User: The target is pyridoxamine 5'-phosphate oxidase N-terminal domain-containing protein.

Target sequence: MTSIERLLEVYPLSPAPNSLAKESVTILPTHARVIAASPFCVIATVGDGGLDQSPRGDAPGFVTVRDERTLVVPDRRGNNRLDTLRNVVADPRVGLVFLVPGVGEELRVRGTAVVSTDPAELARHEVRGVRPASVLVVTVERVYFQCARAIKRSRLWDNEARVDPGTVPSAGQMTREAGGFGSDDEAADYDRELDARQDATLY

Starting nanobody sequence: QLQLVESGGGLVQAGGSLRLSCTASGSAYEMGWFRQGPGKEREFVAYINSFVDSTYYADSVKGRFTISRDNAKNTLYLQMNSLKSEDTAVYYCAAHDSENGGTYVWGKGTRVTVSS

Expert: All structures and binding outcomes here are a model's predictions, and none is measured in an experiment.

User: What happens with binder Tyr104 to Arg?

Expert: Tyr104 rests against Ala120 and Glu121 on a target helix. The substitution is predicted to be very damaging, leaving no reliable binding pose. Arginine could pair with glutamate, but this patch seems to need the aromatic ring.

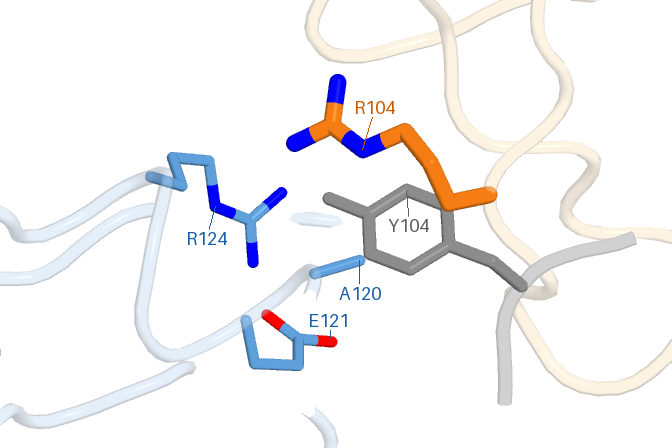
Tyr104 to Arg near target Ala120, Glu121 and Arg124, with the old side chain gray, the new one orange and target residues blue. Only one of the repeated predictions is pictured each time, with dashes for its possible hydrogen bonds; the text follows the consensus of the predictions, so the two can differ.

User: And Glu30 to Tyr?

Expert: Binder Glu30 forms a salt bridge with target Arg124. Predicted binding is greatly reduced, and the model cannot place the mutant confidently. Losing the negative charge is a likely cause.

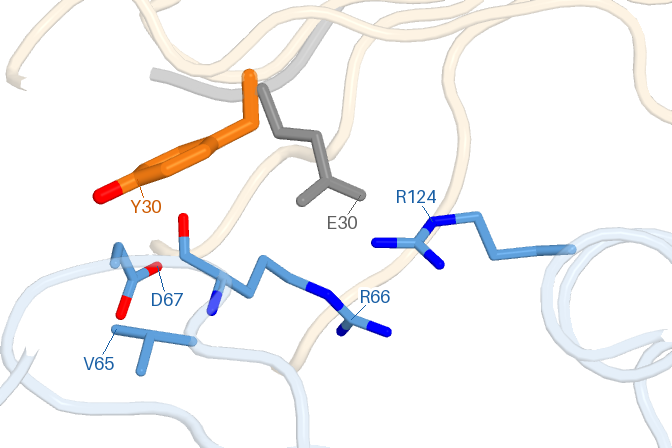
Glu30 to Tyr, overlaid on the earlier pose, near target Arg66 and Arg124.

User: What about Val52 to Tyr?

Expert: Binder Val52 touches target Ala32 and Val65. The mutant is far less likely to bind, by the model. No convincing complex forms, perhaps because tyrosine is too large for this nonpolar spot.

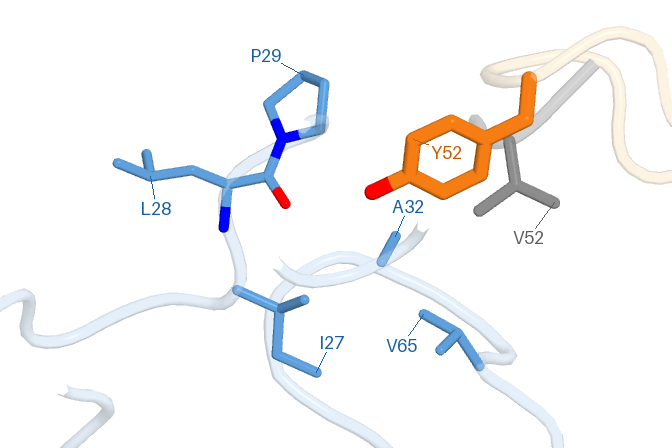
Val52 to Tyr, overlaid on the earlier pose, near target Ala32 and Val65.

User: How does Asn49 to His fare?

Expert: Binder Asn49 hydrogen-bonds to the backbone of a target strand at Val65 and Arg66. Histidine is predicted to be very harmful, and the pose becomes uncertain. Its ring probably cannot reproduce the amide's bonding geometry.

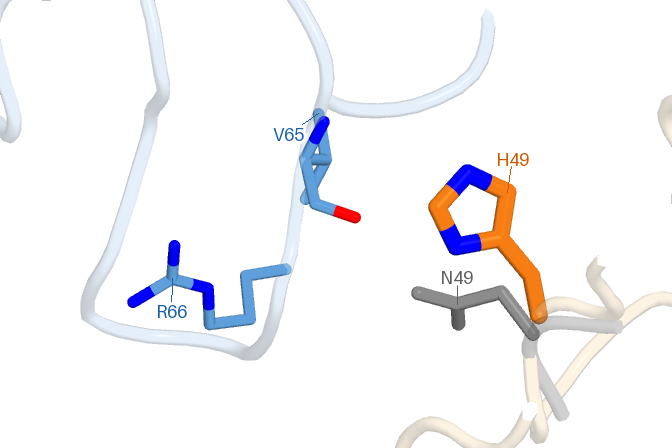
Asn49 to His, overlaid on the earlier pose, beside target Val65 and Arg66.

User: What does His96 to Asp do?

Expert: Binder His96 lies against target Arg66 and hydrogen-bonds to it and to Glu121. The mutant is predicted to bind more weakly, without a dependable pose. Aspartate offers less packing surface and may be repelled by target Glu121.

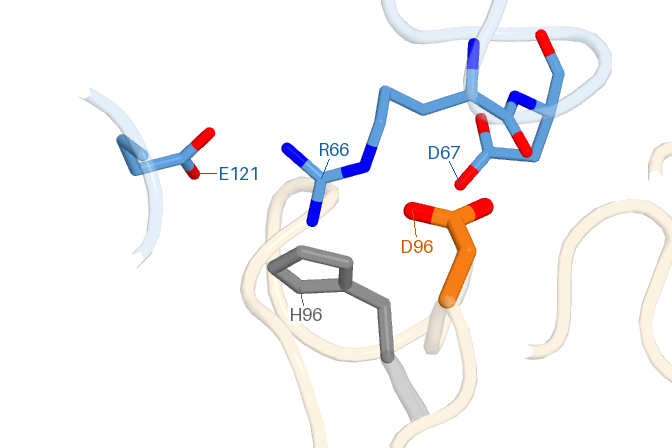
His96 to Asp near target Arg66, Asp67 and Glu121.

User: And Phe51 to Asn?

Expert: Binder Phe51 contacts target Ile27, Val65, Asp67 and Glu68. Predicted binding is sharply reduced, with no trustworthy placement. A small amide presumably cannot cover the surface that the ring spans.

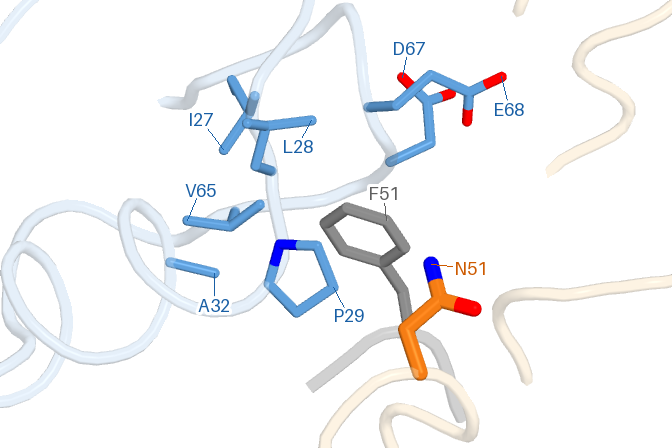
Phe51 to Asn, overlaid on the earlier pose, near target Ile27, Val65, Asp67 and Glu68.

User: What about Gly102 to Trp?

Expert: Binder Gly102 makes a backbone hydrogen bond with target Arg66. Tryptophan is predicted to be severely damaging, and the model settles on no clear pose. Its bulk may crowd the interface or distort a loop that relies on glycine's flexibility.

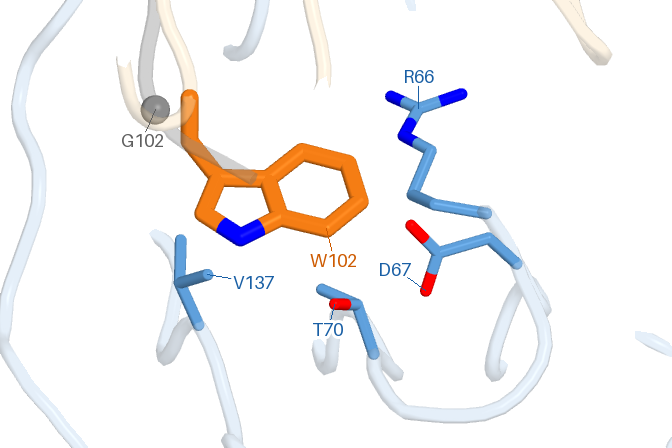
Gly102 to Trp near target Arg66, Asp67, Thr70 and Val137.

User: Suppose Glu30 to Asn comes together with Tyr47 to Leu?

Expert: Both binder residues hold target Arg124, Glu30 by a salt bridge and Tyr47 by packing and a hydrogen bond. By the model, this mutant is much less likely to bind and has no reliable pose. A looser grip on that arginine is plausible, though neither substitution can be blamed alone.

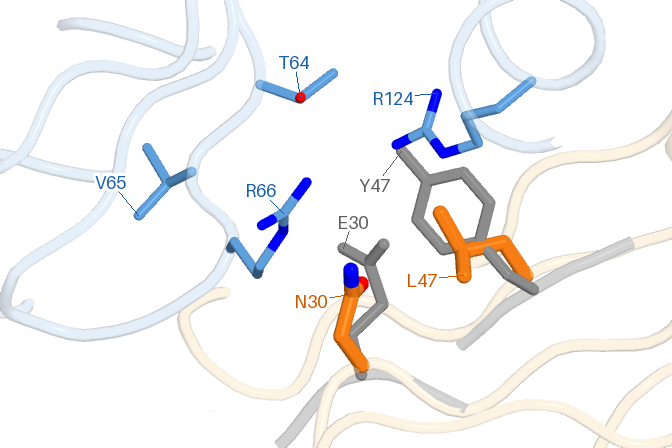
Glu30 to Asn and Tyr47 to Leu, overlaid on the earlier pose, near target Arg66 and Arg124.

User: How about Tyr104 to Gln?

Expert: This again replaces the ring lying on target Ala120 and Glu121. It is predicted to be very harmful, with no credible complex. Both charged and neutral replacements fare badly, which suggests that the ring itself matters.

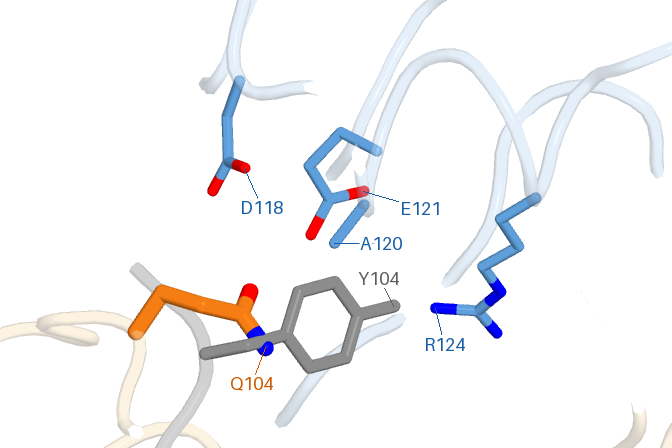
Tyr104 to Gln near target Asp118, Ala120, Glu121 and Arg124.

User: What happens with Tyr56 to Asp plus His96 to Phe?

Expert: In the starting design, still the running best, Tyr56 only grazes target Arg124, while His96 hydrogen-bonds to target Arg66 and Glu121. Predicted binding is greatly improved, and this mutant becomes the running best.

Phe96 gives up those hydrogen bonds and packs against target Arg66 and Thr70, while binder Ser98 gains a hydrogen bond to target Asp67. Binder Asp56 makes no lasting contact. Better packing by the phenyl ring is a reasonable explanation, but the credit belongs to the pair, since neither substitution appears alone.

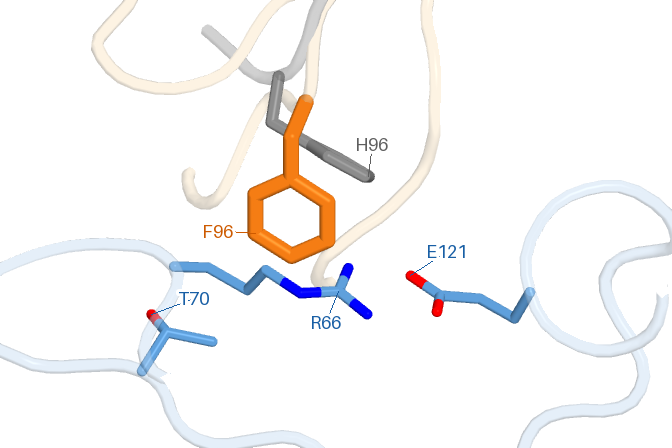
His96 to Phe near target Arg66, Thr70 and Glu121.

User: On that background, what does Glu30 to Asp do?

Expert: Binder Glu30 now leans on target Arg66 and forms salt bridges with both Arg66 and Arg124. The mutant is predicted to bind more tightly and takes over as the running best.

Asp30 still touches target Arg66 but bridges only to Arg124, and binder Ser98 gains contact with target Thr70. The shorter acid may fit the space better, so having more salt bridges is not necessarily an advantage.

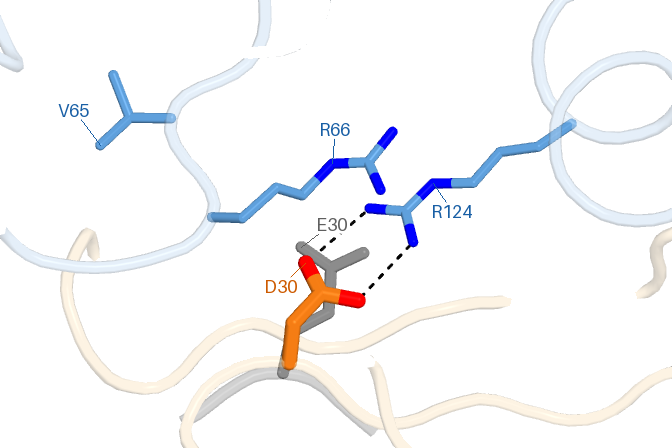
Glu30 to Asp near target Val65, Arg66 and Arg124.

User: And Ser98 to Lys?

Expert: Binder Ser98 hydrogen-bonds to target Asp67 and sits against Thr70. The substitution is predicted to be harmful, so serine stays. Lys98 lies along target Asp67 and forms a salt bridge with Glu68, while binder Tyr104 gains hydrogen bonds with target Arg66 and Asp118. These apparently do not make up for serine's close fit.

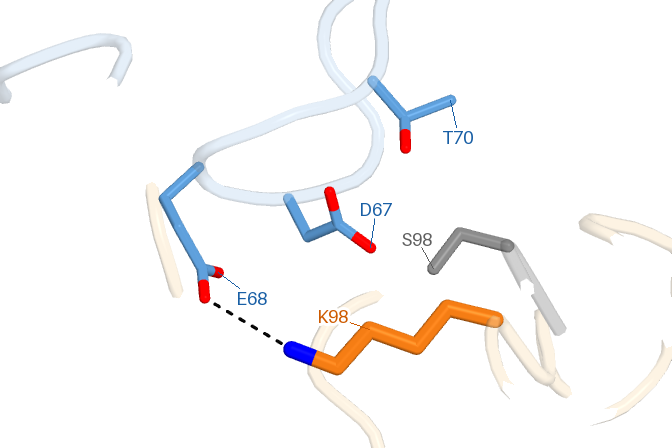
Ser98 to Lys near target Asp67, Glu68 and Thr70.

User: What about Phe51 to Tyr?

Expert: In the running best, Phe51 rests on target Val65, Asp67 and Glu68. Tyrosine is predicted to be advantageous and is carried forward. It keeps those contacts and adds a hydrogen bond to the backbone of target Ile27. That extra anchor probably explains the gain, even though binder Arg42 loses its backbone hydrogen bond with target Arg131.

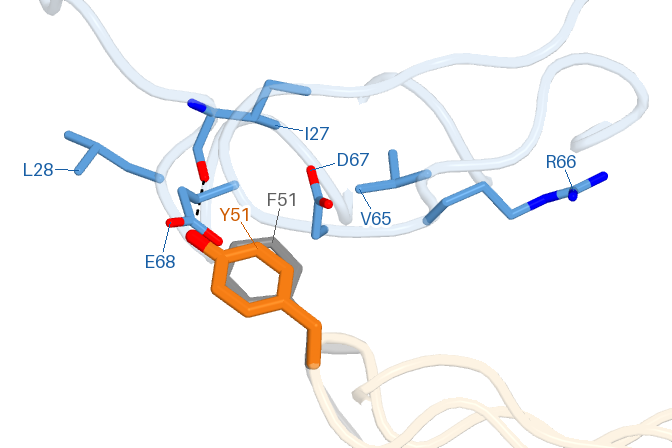
Phe51 to Tyr near target Ile27, Val65, Asp67 and Glu68.

User: How do Asn100 to Tyr and Thr103 to Val fare together?

Expert: Neither binder residue touches the target consistently. The mutant is predicted to bind much more weakly. Tyr100 finds no stable partner and Val103 only brushes target Asp118, yet the pose shifts. Binder Ser98 loses contact with target Thr70, and binder Tyr104 loses a hydrogen bond it has with target Glu121 in the running best. The substituted residues' own contacts do not explain this, though the loop may change shape.

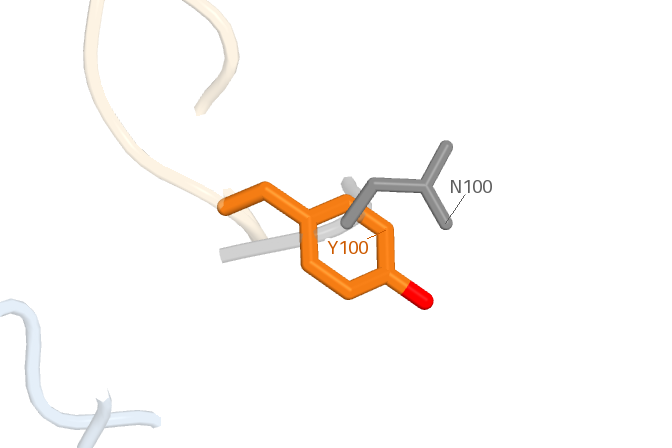
Asn100 to Tyr, with no target residue near enough to be drawn.

User: What does Asp30 to Met do?

Expert: Binder Asp30 touches target Arg66 and pairs with Arg124. Methionine is predicted to be highly damaging, and the model finds no dependable pose. Like the other uncharged replacements here, it points to a need for an acid.

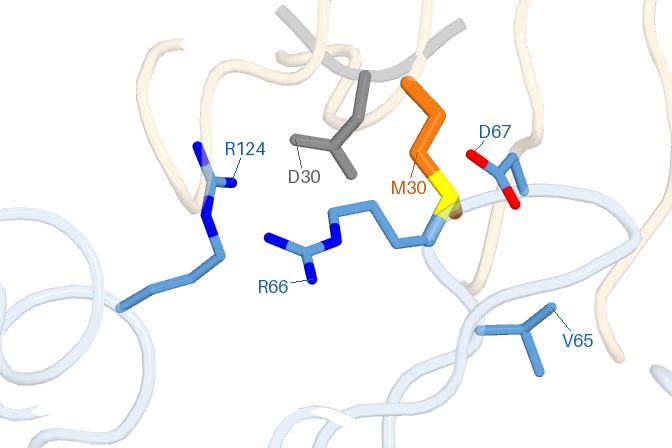
Asp30 to Met near target Arg66 and Arg124.

User: And Tyr51 to His?

Expert: Binder Tyr51 covers target Val65, Asp67 and Glu68 and bonds to the Ile27 backbone. Predicted binding is greatly reduced, and the placement is uncertain. The smaller, more polar ring probably matches neither tyrosine's reach nor phenylalanine's packing.

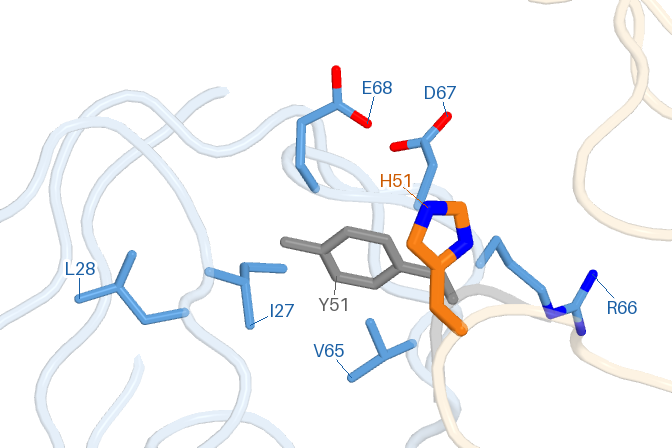
Tyr51 to His, overlaid on the earlier pose, near target Ile27, Val65, Asp67 and Glu68.

User: What about Asp30 to Glu with Val52 to Ser?

Expert: Binder Asp30 engages target Arg66 and Arg124, and binder Val52 sits against target Val65. The mutant is far less likely to bind, by the model. Glu30 bridges both arginines, Ser52 hardly reaches target Val65, and binder Tyr104 loses its hydrogen bond to target Glu121. Glutamate trails aspartate in the earlier comparison, and lost nonpolar packing may add to the cost, but this mutant does not separate the two.

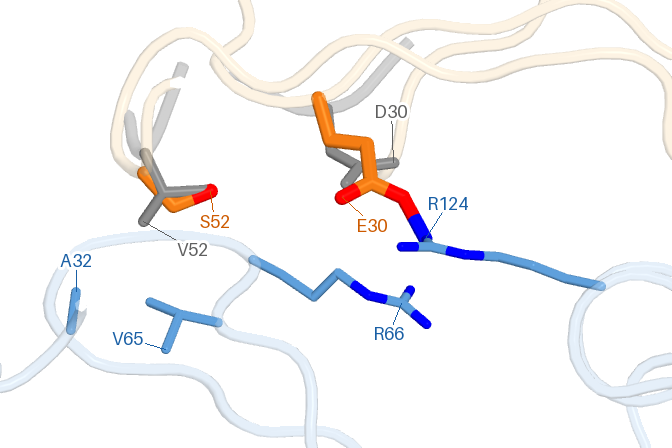
Asp30 to Glu and Val52 to Ser near target Ala32, Val65, Arg66 and Arg124.

User: Which design is best overall?

Expert: It carries Glu30 to Asp, Phe51 to Tyr, Tyr56 to Asp and His96 to Phe. It is predicted to bind much more tightly than the start, with a confidently modelled interface.

Final sequence: QLQLVESGGGLVQAGGSLRLSCTASGSAYDMGWFRQGPGKEREFVAYINSYVDSTDYADSVKGRFTISRDNAKNTLYLQMNSLKSEDTAVYYCAAFDSENGGTYVWGKGTRVTVSS

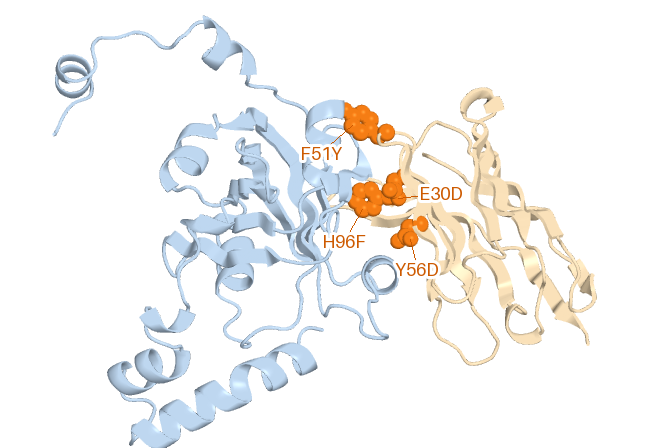
The whole final complex, with the target pale blue, the binder pale orange and side chains that differ from the start as orange spheres.

User: What does this target want from a binder?

Expert: The predictions favor a binder that holds both the target's stretch from Val65 to Thr70 and its helix from Ala120 to Arg124. Between them, binder position 30 needs an acid, preferably aspartate, to pair with target Arg124.

Aromatic rings supply much of the packing: binder Tyr51 reaches from target Val65 to the Ile27 backbone, binder Tyr104 lies on the helix, and binder Phe96, favored together with Asp56, meets target Arg66 and Thr70. Binder Phe34, Phe44, Tyr47 and Trp106 also line the helix, though none is varied alone.

Compact residues are favored nearby in the binder: Asn49 for bonds to the target backbone, Val52 for nonpolar contact, Ser98 for target Asp67, and glycine at 102. The predictions argue against removing the charge at 30, giving up the six-membered rings at 51 or 104, or adding bulk at the compact positions. They also advise care at 100 and 103, where substitutions can shift the pose despite little direct contact.